# Replacements in a minibinder against a methylated-DNA--[protein]-cysteine S-methyltransferase

The target is methylated-DNA--[protein]-cysteine S-methyltransferase from Candidatus Marsarchaeota group 2.

Target sequence: MVGKTYTEYYSSPIGYYQIVCDDFAVLSVKKVWGEGDSEPNDLARKCACELSEYFGGGRREFSVPVRFDVGTPFQRAVWSTLTKIPCAQTWSYKQVANSLGVKCYRAVGSACGKNPLEIIVPCHRVVDSRGLGGYSAGLDAKVYLLRLEADAVKALLKKV

Starting binder sequence: MEYEEFFKVAGWNEKETKAFEKLIRIMRKVKEKNKKLGKLSKKDYKFLKNQIDEIGKTFKVNKVIFYILAEDLLEDVIKKLQ

A model of the two together, with the target as the first chain:
Amino acid sequence: MVGKTYTEYYSSPIGYYQIVCDDFAVLSVKKVWGEGDSEPNDLARKCACELSEYFGGGRREFSVPVRFDVGTPFQRAVWSTLTKIPCAQTWSYKQVANSLGVKCYRAVGSACGKNPLEIIVPCHRVVDSRGLGGYSAGLDAKVYLLRLEADAVKALLKKV
Amino acid sequence: MEYEEFFKVAGWNEKETKAFEKLIRIMRKVKEKNKKLGKLSKKDYKFLKNQIDEIGKTFKVNKVIFYILAEDLLEDVIKKLQ
């Protein structure tokens, strides 16, 4: 079923994010080159607010409903698995594949690059065992997001 | 035991946890050693940087997170000695 979609933009420290929703779920969060025309609904505004809280360091989990309307069954399985990676933790492509019960590590990497819901589906938390690996929004963005999340965990060191 | 909540959230395995605990102990020892000087000596700064690199060899997929946290701890030591 094709329904009306709504669009909002969030200006982050690493560039603009475009949010696309329908009435029930966030469908897309992608880093984009610049701000476009917006026609938000309440859900799109809520998603922008949660992104703002995430980039401010106060949010580690997202509450907005999401739905995958794109991707092959394999891609959707990968994206669902990525949501299991907690904030400030990283998994290897092998760990993601093992969680899925598959051995196609490069295909997992390709699926991560096609992620429709950046940040909320945390493909930035997937690294190559030898280094950072790739990231669809660029390696500078990946490092920024990982640093942001590490700073939240660092606060627990101060309590001790 | 001392940083149990931190290690739980960080999701590090036993080897990574022990390695990071070792780094914390080293930084505390060096901080105490330099307390009367009122700053981190150039020799001890180099020593800590080398220890971060050596201990970092234990971290594979978690190396980026480790490095970020370890450098922040070093900065904290420098700041607290001033």

All the structures and binding effects described here are computed, and none has been measured.

Mutant 1. The binder receives two replacements, G to R at position 11, in a loop, and V to S at position 64, in helix 4. Predicted affinity decreases. Neither the starting design nor the mutant can be placed reliably on the target, so contacts offer no explanation. The starting sequence remains the working design.

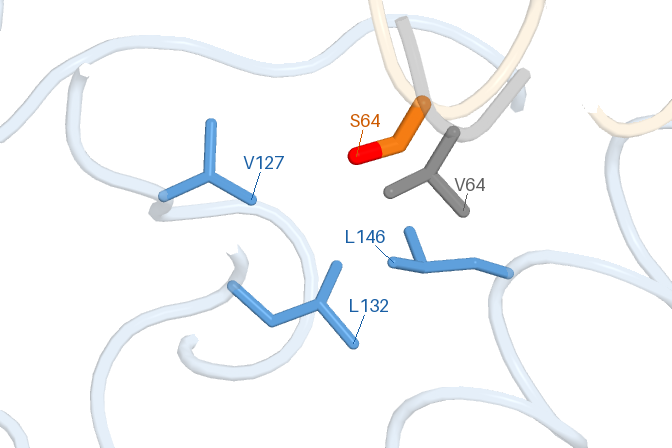
V to S at binder position 64 near target V127, L132 and L146, with the old side chain in gray, the new one in orange and target residues in blue. Throughout, dashed lines are the polar contacts of just the one model drawn; the description keeps to bonds found in a majority of the models.

Mutant 2. With G to E at position 11 and K to R at position 60, both in loops, the mutant is a poorer predicted binder. Its placement is again uncertain. Both mutants so far give up the flexible G11, but each has a second replacement, so the glycine's role is unresolved. Neither replacement is kept.

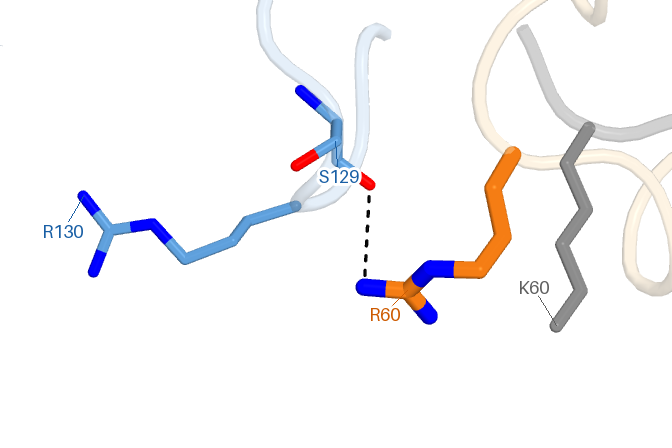
K to R at binder position 60, with target S129 and R130.

Mutant 3. Replacing G with A at position 56, in helix 3, and D with E at position 72, in helix 4, leaves predicted affinity about the same. Alanine generally suits a helix, and glutamate preserves the negative charge, but no dependable binding arrangement emerges. The working design stands.

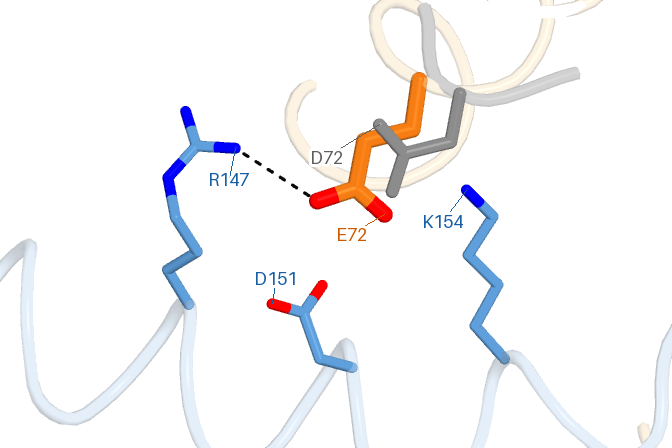
D to E at binder position 72, with target R147, D151 and K154.

Mutant 4. E to D at position 2, in the opening loop, and I to L at position 65, in helix 4, make little difference to predicted affinity. One shortens an acid and the other moves a hydrophobic branch. The binder still has no clear position on the target, and both are set aside.

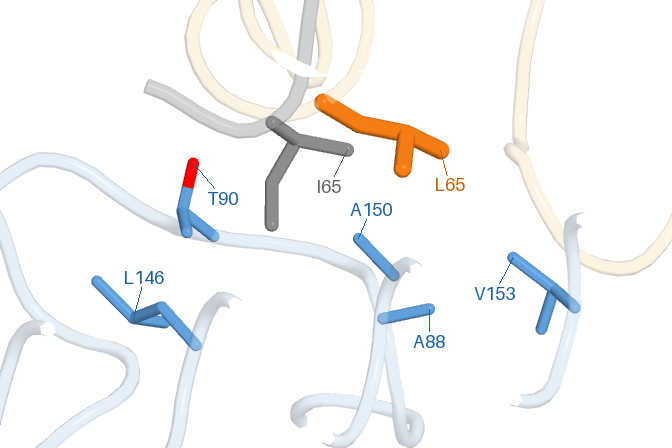
I to L at binder position 65, with target A88, T90, L146, A150 and V153.

Mutant 5. A single replacement, E to T at position 2, gives a poorer predicted binder. Threonine removes the charge that aspartate preserved in mutant 4. That may matter, but with no trustworthy complex the loss cannot be traced to a contact. E2 stays.

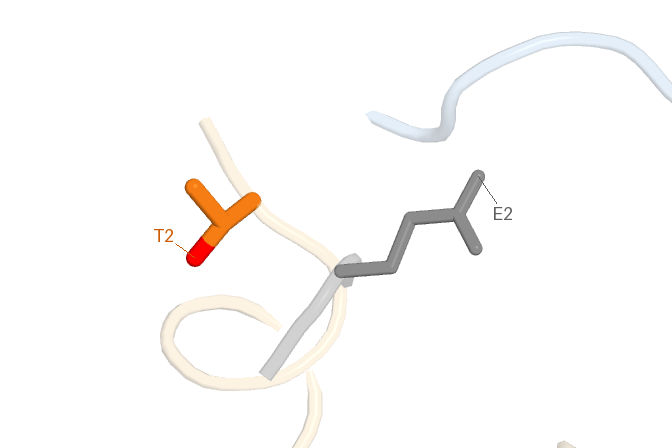
E to T at binder position 2, with the old binder laid onto the new pose and no target residue near enough to draw.

Mutant 6. The replacement is V to A at position 61, in the loop before helix 4. Predicted affinity increases, and for the first time the binder settles into a credible position. A61 makes a backbone hydrogen bond to target T90 and rests against target W91 and S92. A methyl group probably lets this loop fit the target more snugly than branched valine does. This becomes the working design.

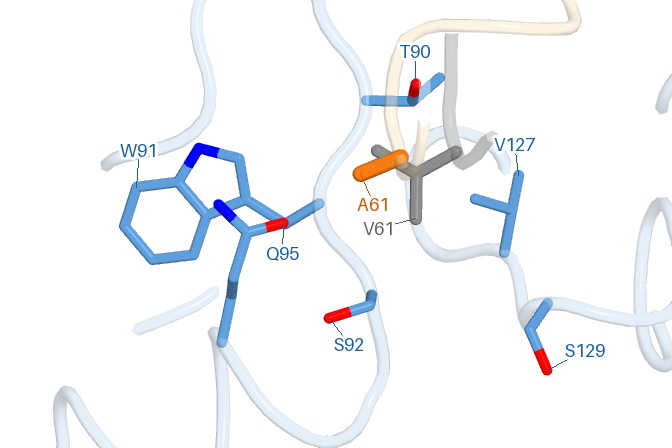
V to A at binder position 61, with target residues including T90, W91 and S92.

Mutant 7. A to V at position 61, together with I to V at position 65, produces a poorer predicted binder. V61 keeps the backbone hydrogen bond to target T90 and the contact with S92, but loses W91. On helix 4, binder I65 lies against target T90 and L146, whereas the shorter V65 only grazes A88, T90 and A150. Either loss of packing could be responsible, and the working design retains A61 and I65.

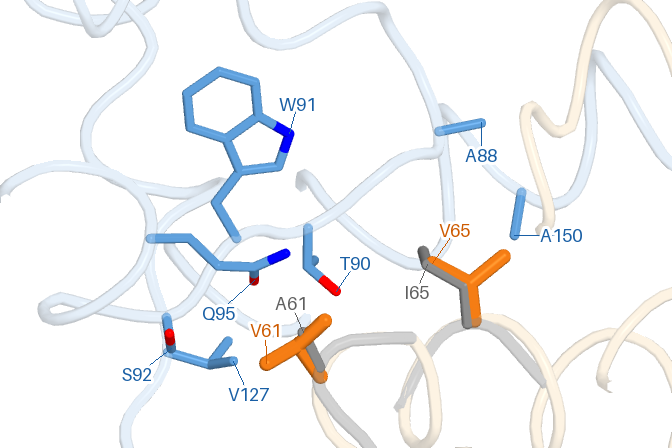
A to V at binder position 61 and I to V at position 65, with target residues including A88, T90, W91, S92 and A150.

Mutant 8. On changing Y to I at position 3, in the opening loop, predicted affinity decreases sharply. Binder Y3 leans on target L157 and forms a hydrogen bond to the backbone of K158. With isoleucine, the whole placement becomes unreliable. Isoleucine has no side-chain group that can form a hydrogen bond, which may contribute, although it also differs in shape. Y3 is retained.

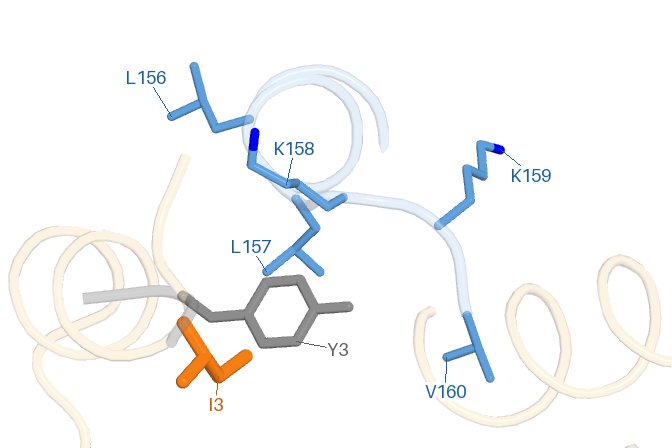
Y to I at binder position 3, with target residues L156 through V160.

Mutant 9. This mutant combines N to S at position 62, in the loop, with I to D at position 68, in helix 4, and is a much poorer predicted binder. Binder N62 only brushes target T90, while I68 nestles against target L146, R147 and A150. The mutant has no well-defined position. Burying an acid on this largely nonpolar patch is the likelier cause, even with R147 nearby, but the replacements are not tested separately. Both are dropped.

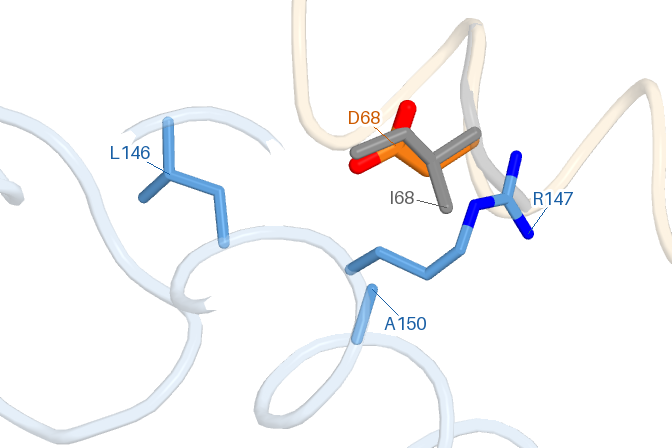
I to D at binder position 68, with the mutant laid onto the earlier design's pose beside target L146, R147 and A150.

Mutant 10. Two neighbors on helix 4 change, D to N at position 72 and L to F at position 73, and predicted affinity decreases. In the working design, D72 forms a salt bridge with target R147 and touches K154, though it also lies near the like charge of D151. Binder L73 contacts target V160. The mutant cannot be placed with confidence, perhaps because asparagine forfeits the salt bridge or because the larger ring fits badly. Neither is carried forward.

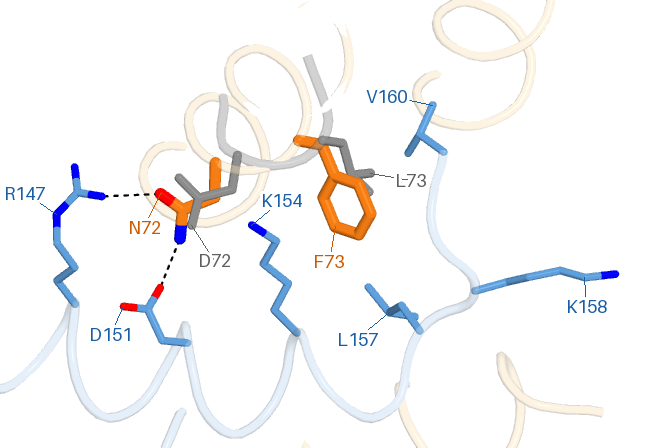
D to N at binder position 72 and L to F at position 73, with target residues including R147, D151, K154 and V160.

Mutant 11. In helix 1, F to L at position 6 and A to L at position 10 yield a better predicted binder. F6 covers target V153, L156 and L157, whereas L6 keeps only L157. A10 hardly reaches target Q89, while L10 sits against A88. Elsewhere, binder E5 moves from target L156 to L157, V9 leaves L156, and Y3 leaves L157. Redistributing hydrophobic bulk may seat the helix better, but these mixed changes do not clearly explain the gain. Both replacements enter the working design.

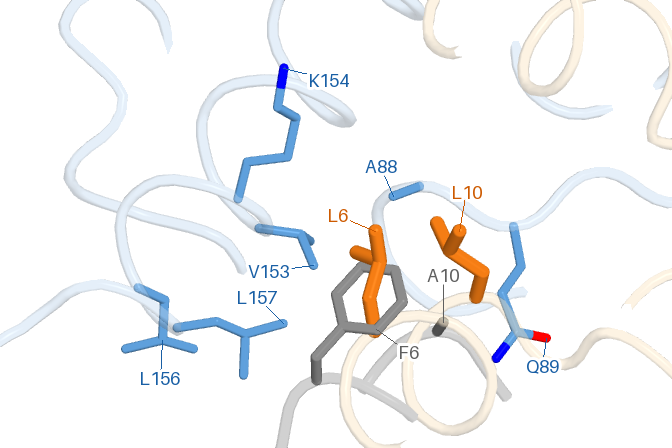
F to L at binder position 6 and A to L at position 10, with target residues including A88, Q89, V153, L156 and L157.

Mutant 12. D to E at position 72 is now made alone, and predicted affinity decreases. D72 forms salt bridges with target R147 and K154, while E72 contacts and pairs with K154 only. The binder also shifts. Its E2 and Y3 gain contacts around target L157 and K158, but E5 loses L157, L10 loses A88 and L69 loses K154. In this setting, those losses and the broken R147 bridge seem to outweigh the gains and any relief from repulsion by target D151. The working design keeps D72.

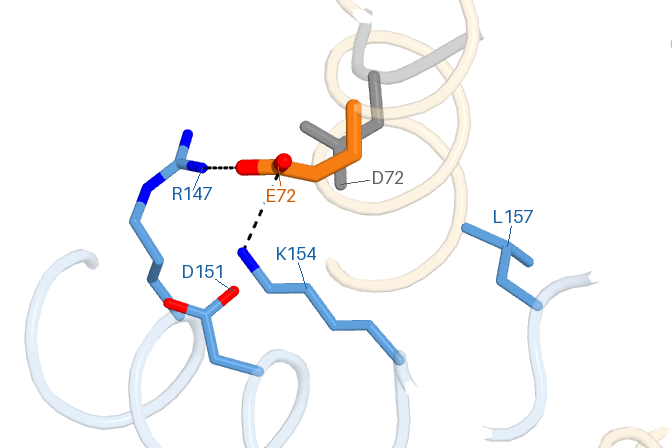
D to E at binder position 72, with target R147, D151, K154 and L157.

Mutant 13. With L to D at position 10 and D to Y at position 72, predicted affinity decreases greatly. The first puts a charge where leucine meets target A88, and the second removes the acid that pairs with target R147 and K154. No reliable complex remains. Each change plausibly undermines its own part of the interface, though their shares are unknown, and both are discarded.

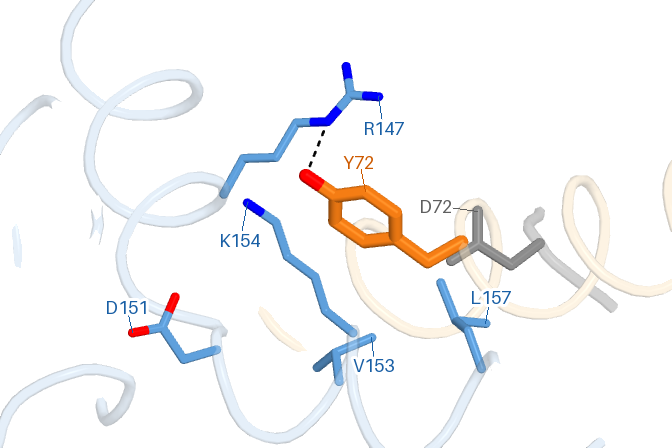
D to Y at binder position 72, with target residues including R147, D151 and K154.

Mutant 14. Y to N at position 3 and L to F at position 69, in helix 4, make a better predicted binder. Y3 has no persistent target contact by this stage, but N3 touches target K158 and forms a hydrogen bond to its backbone. L69 reaches only target K154, whereas F69 spreads across A150, K154 and L157. As the binder shifts, its E2 gains K158, L6 gains L156, and E5 trades L157 for L156. Binder N62 loses a hydrogen bond to T90, and V64 loses L146. The polar contact and the broader ring may both help, and both join the working design.

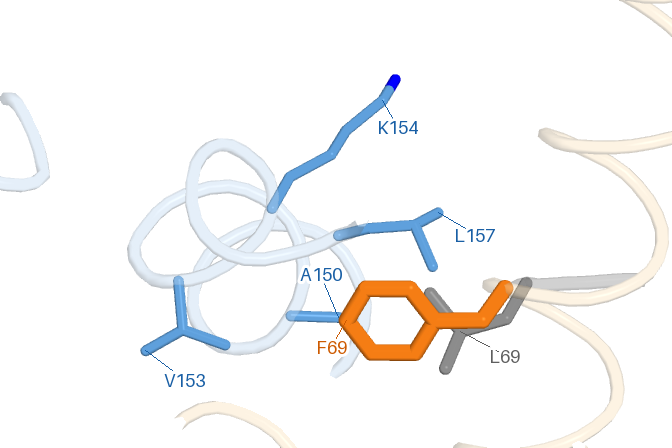
L to F at binder position 69, with target A150, V153, K154 and L157.

Mutant 15. Pairing V to F at position 64 with D to E at position 72, both on helix 4, increases predicted affinity. V64 touches target G131 and L132, while F64 extends over L132, V143, L146 and R147, a mostly hydrophobic surface suited to a ring. E72 gives up the R147 salt bridge and moves clear of target D151. It pairs with K154 and K159 and lies along L157, and binder D76 gains contact with target V160. Since D to E alone is unfavorable in mutant 12, it may depend on its new surroundings or simply be offset by F64. Both are adopted.

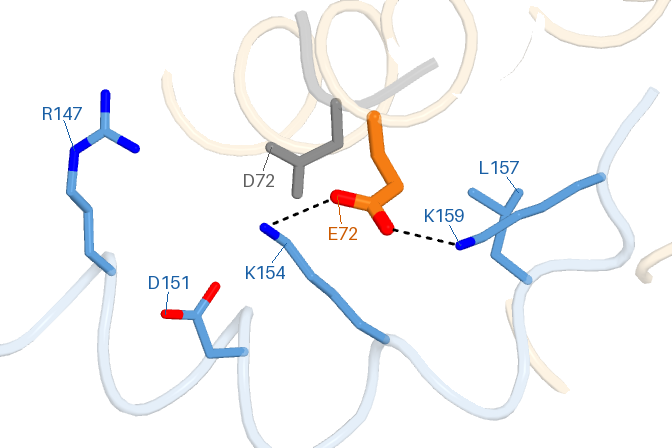
D to E at binder position 72, with target R147, D151, K154, L157 and K159.

Mutant 16. Reversing F to V at position 64, with E72 still in place, gives a poorer predicted binder. Valine touches target L132 and L146 but falls short of V143 and R147. This single replacement shows that F64 contributes to the predicted gain, probably by covering more of that surface. It does not settle whether E72 helps. F64 stays.

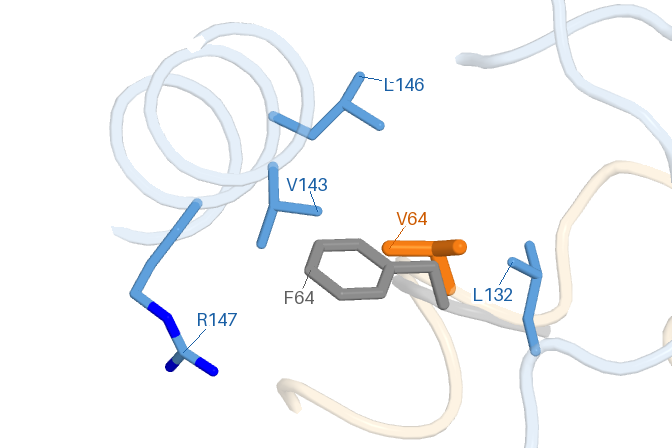
F to V at binder position 64, with target L132, V143, L146 and R147.

The best design overall is mutant 15, a far better predicted binder than the start, with a confidently modelled interface. It carries N3, L6, L10, A61, F64, F69 and E72.

Final binder sequence: MENEELFKVLGWNEKETKAFEKLIRIMRKVKEKNKKLGKLSKKDYKFLKNQIDEIGKTFKANKFIFYIFAEELLEDVIKKLQ

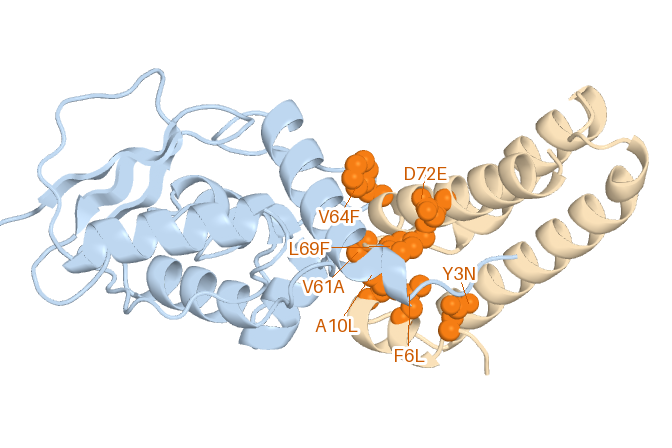
The final complex, with the target in pale blue, the binder in pale orange and side chains that differ from the start as orange spheres.

For this target, the predictions favor a hydrophobic face on binder helix 4: a large ring at position 64 against target L132, V143, L146 and R147, isoleucine at 68 against R147 and A150, and phenylalanine at 69 across A150, K154 and L157. They also favor a small residue at 61, where the binder's backbone bonds to target T90. Positions 61 and 64 have the clearest support, because single replacements test them.

On helix 1, the modelled interface uses leucines at 6 and 10 to meet target L156, L157 and A88. Position 3 appears to suit a side chain that can bond to the backbone of target K158. Position 72 appears to need an acid facing the target's basic residues, with the preferred length possibly depending on its neighbors. Binder R28, K31, D76 and K80 add hydrogen bonds to the backbone at target K159 or V160, though no mutant tests them.

The predictions disfavor valine at 61 or 64 and isoleucine at 3. Less certainly, since the evidence comes from paired replacements, they argue against shortening I65, placing an acid at 10 or 68, and removing the charge at 72.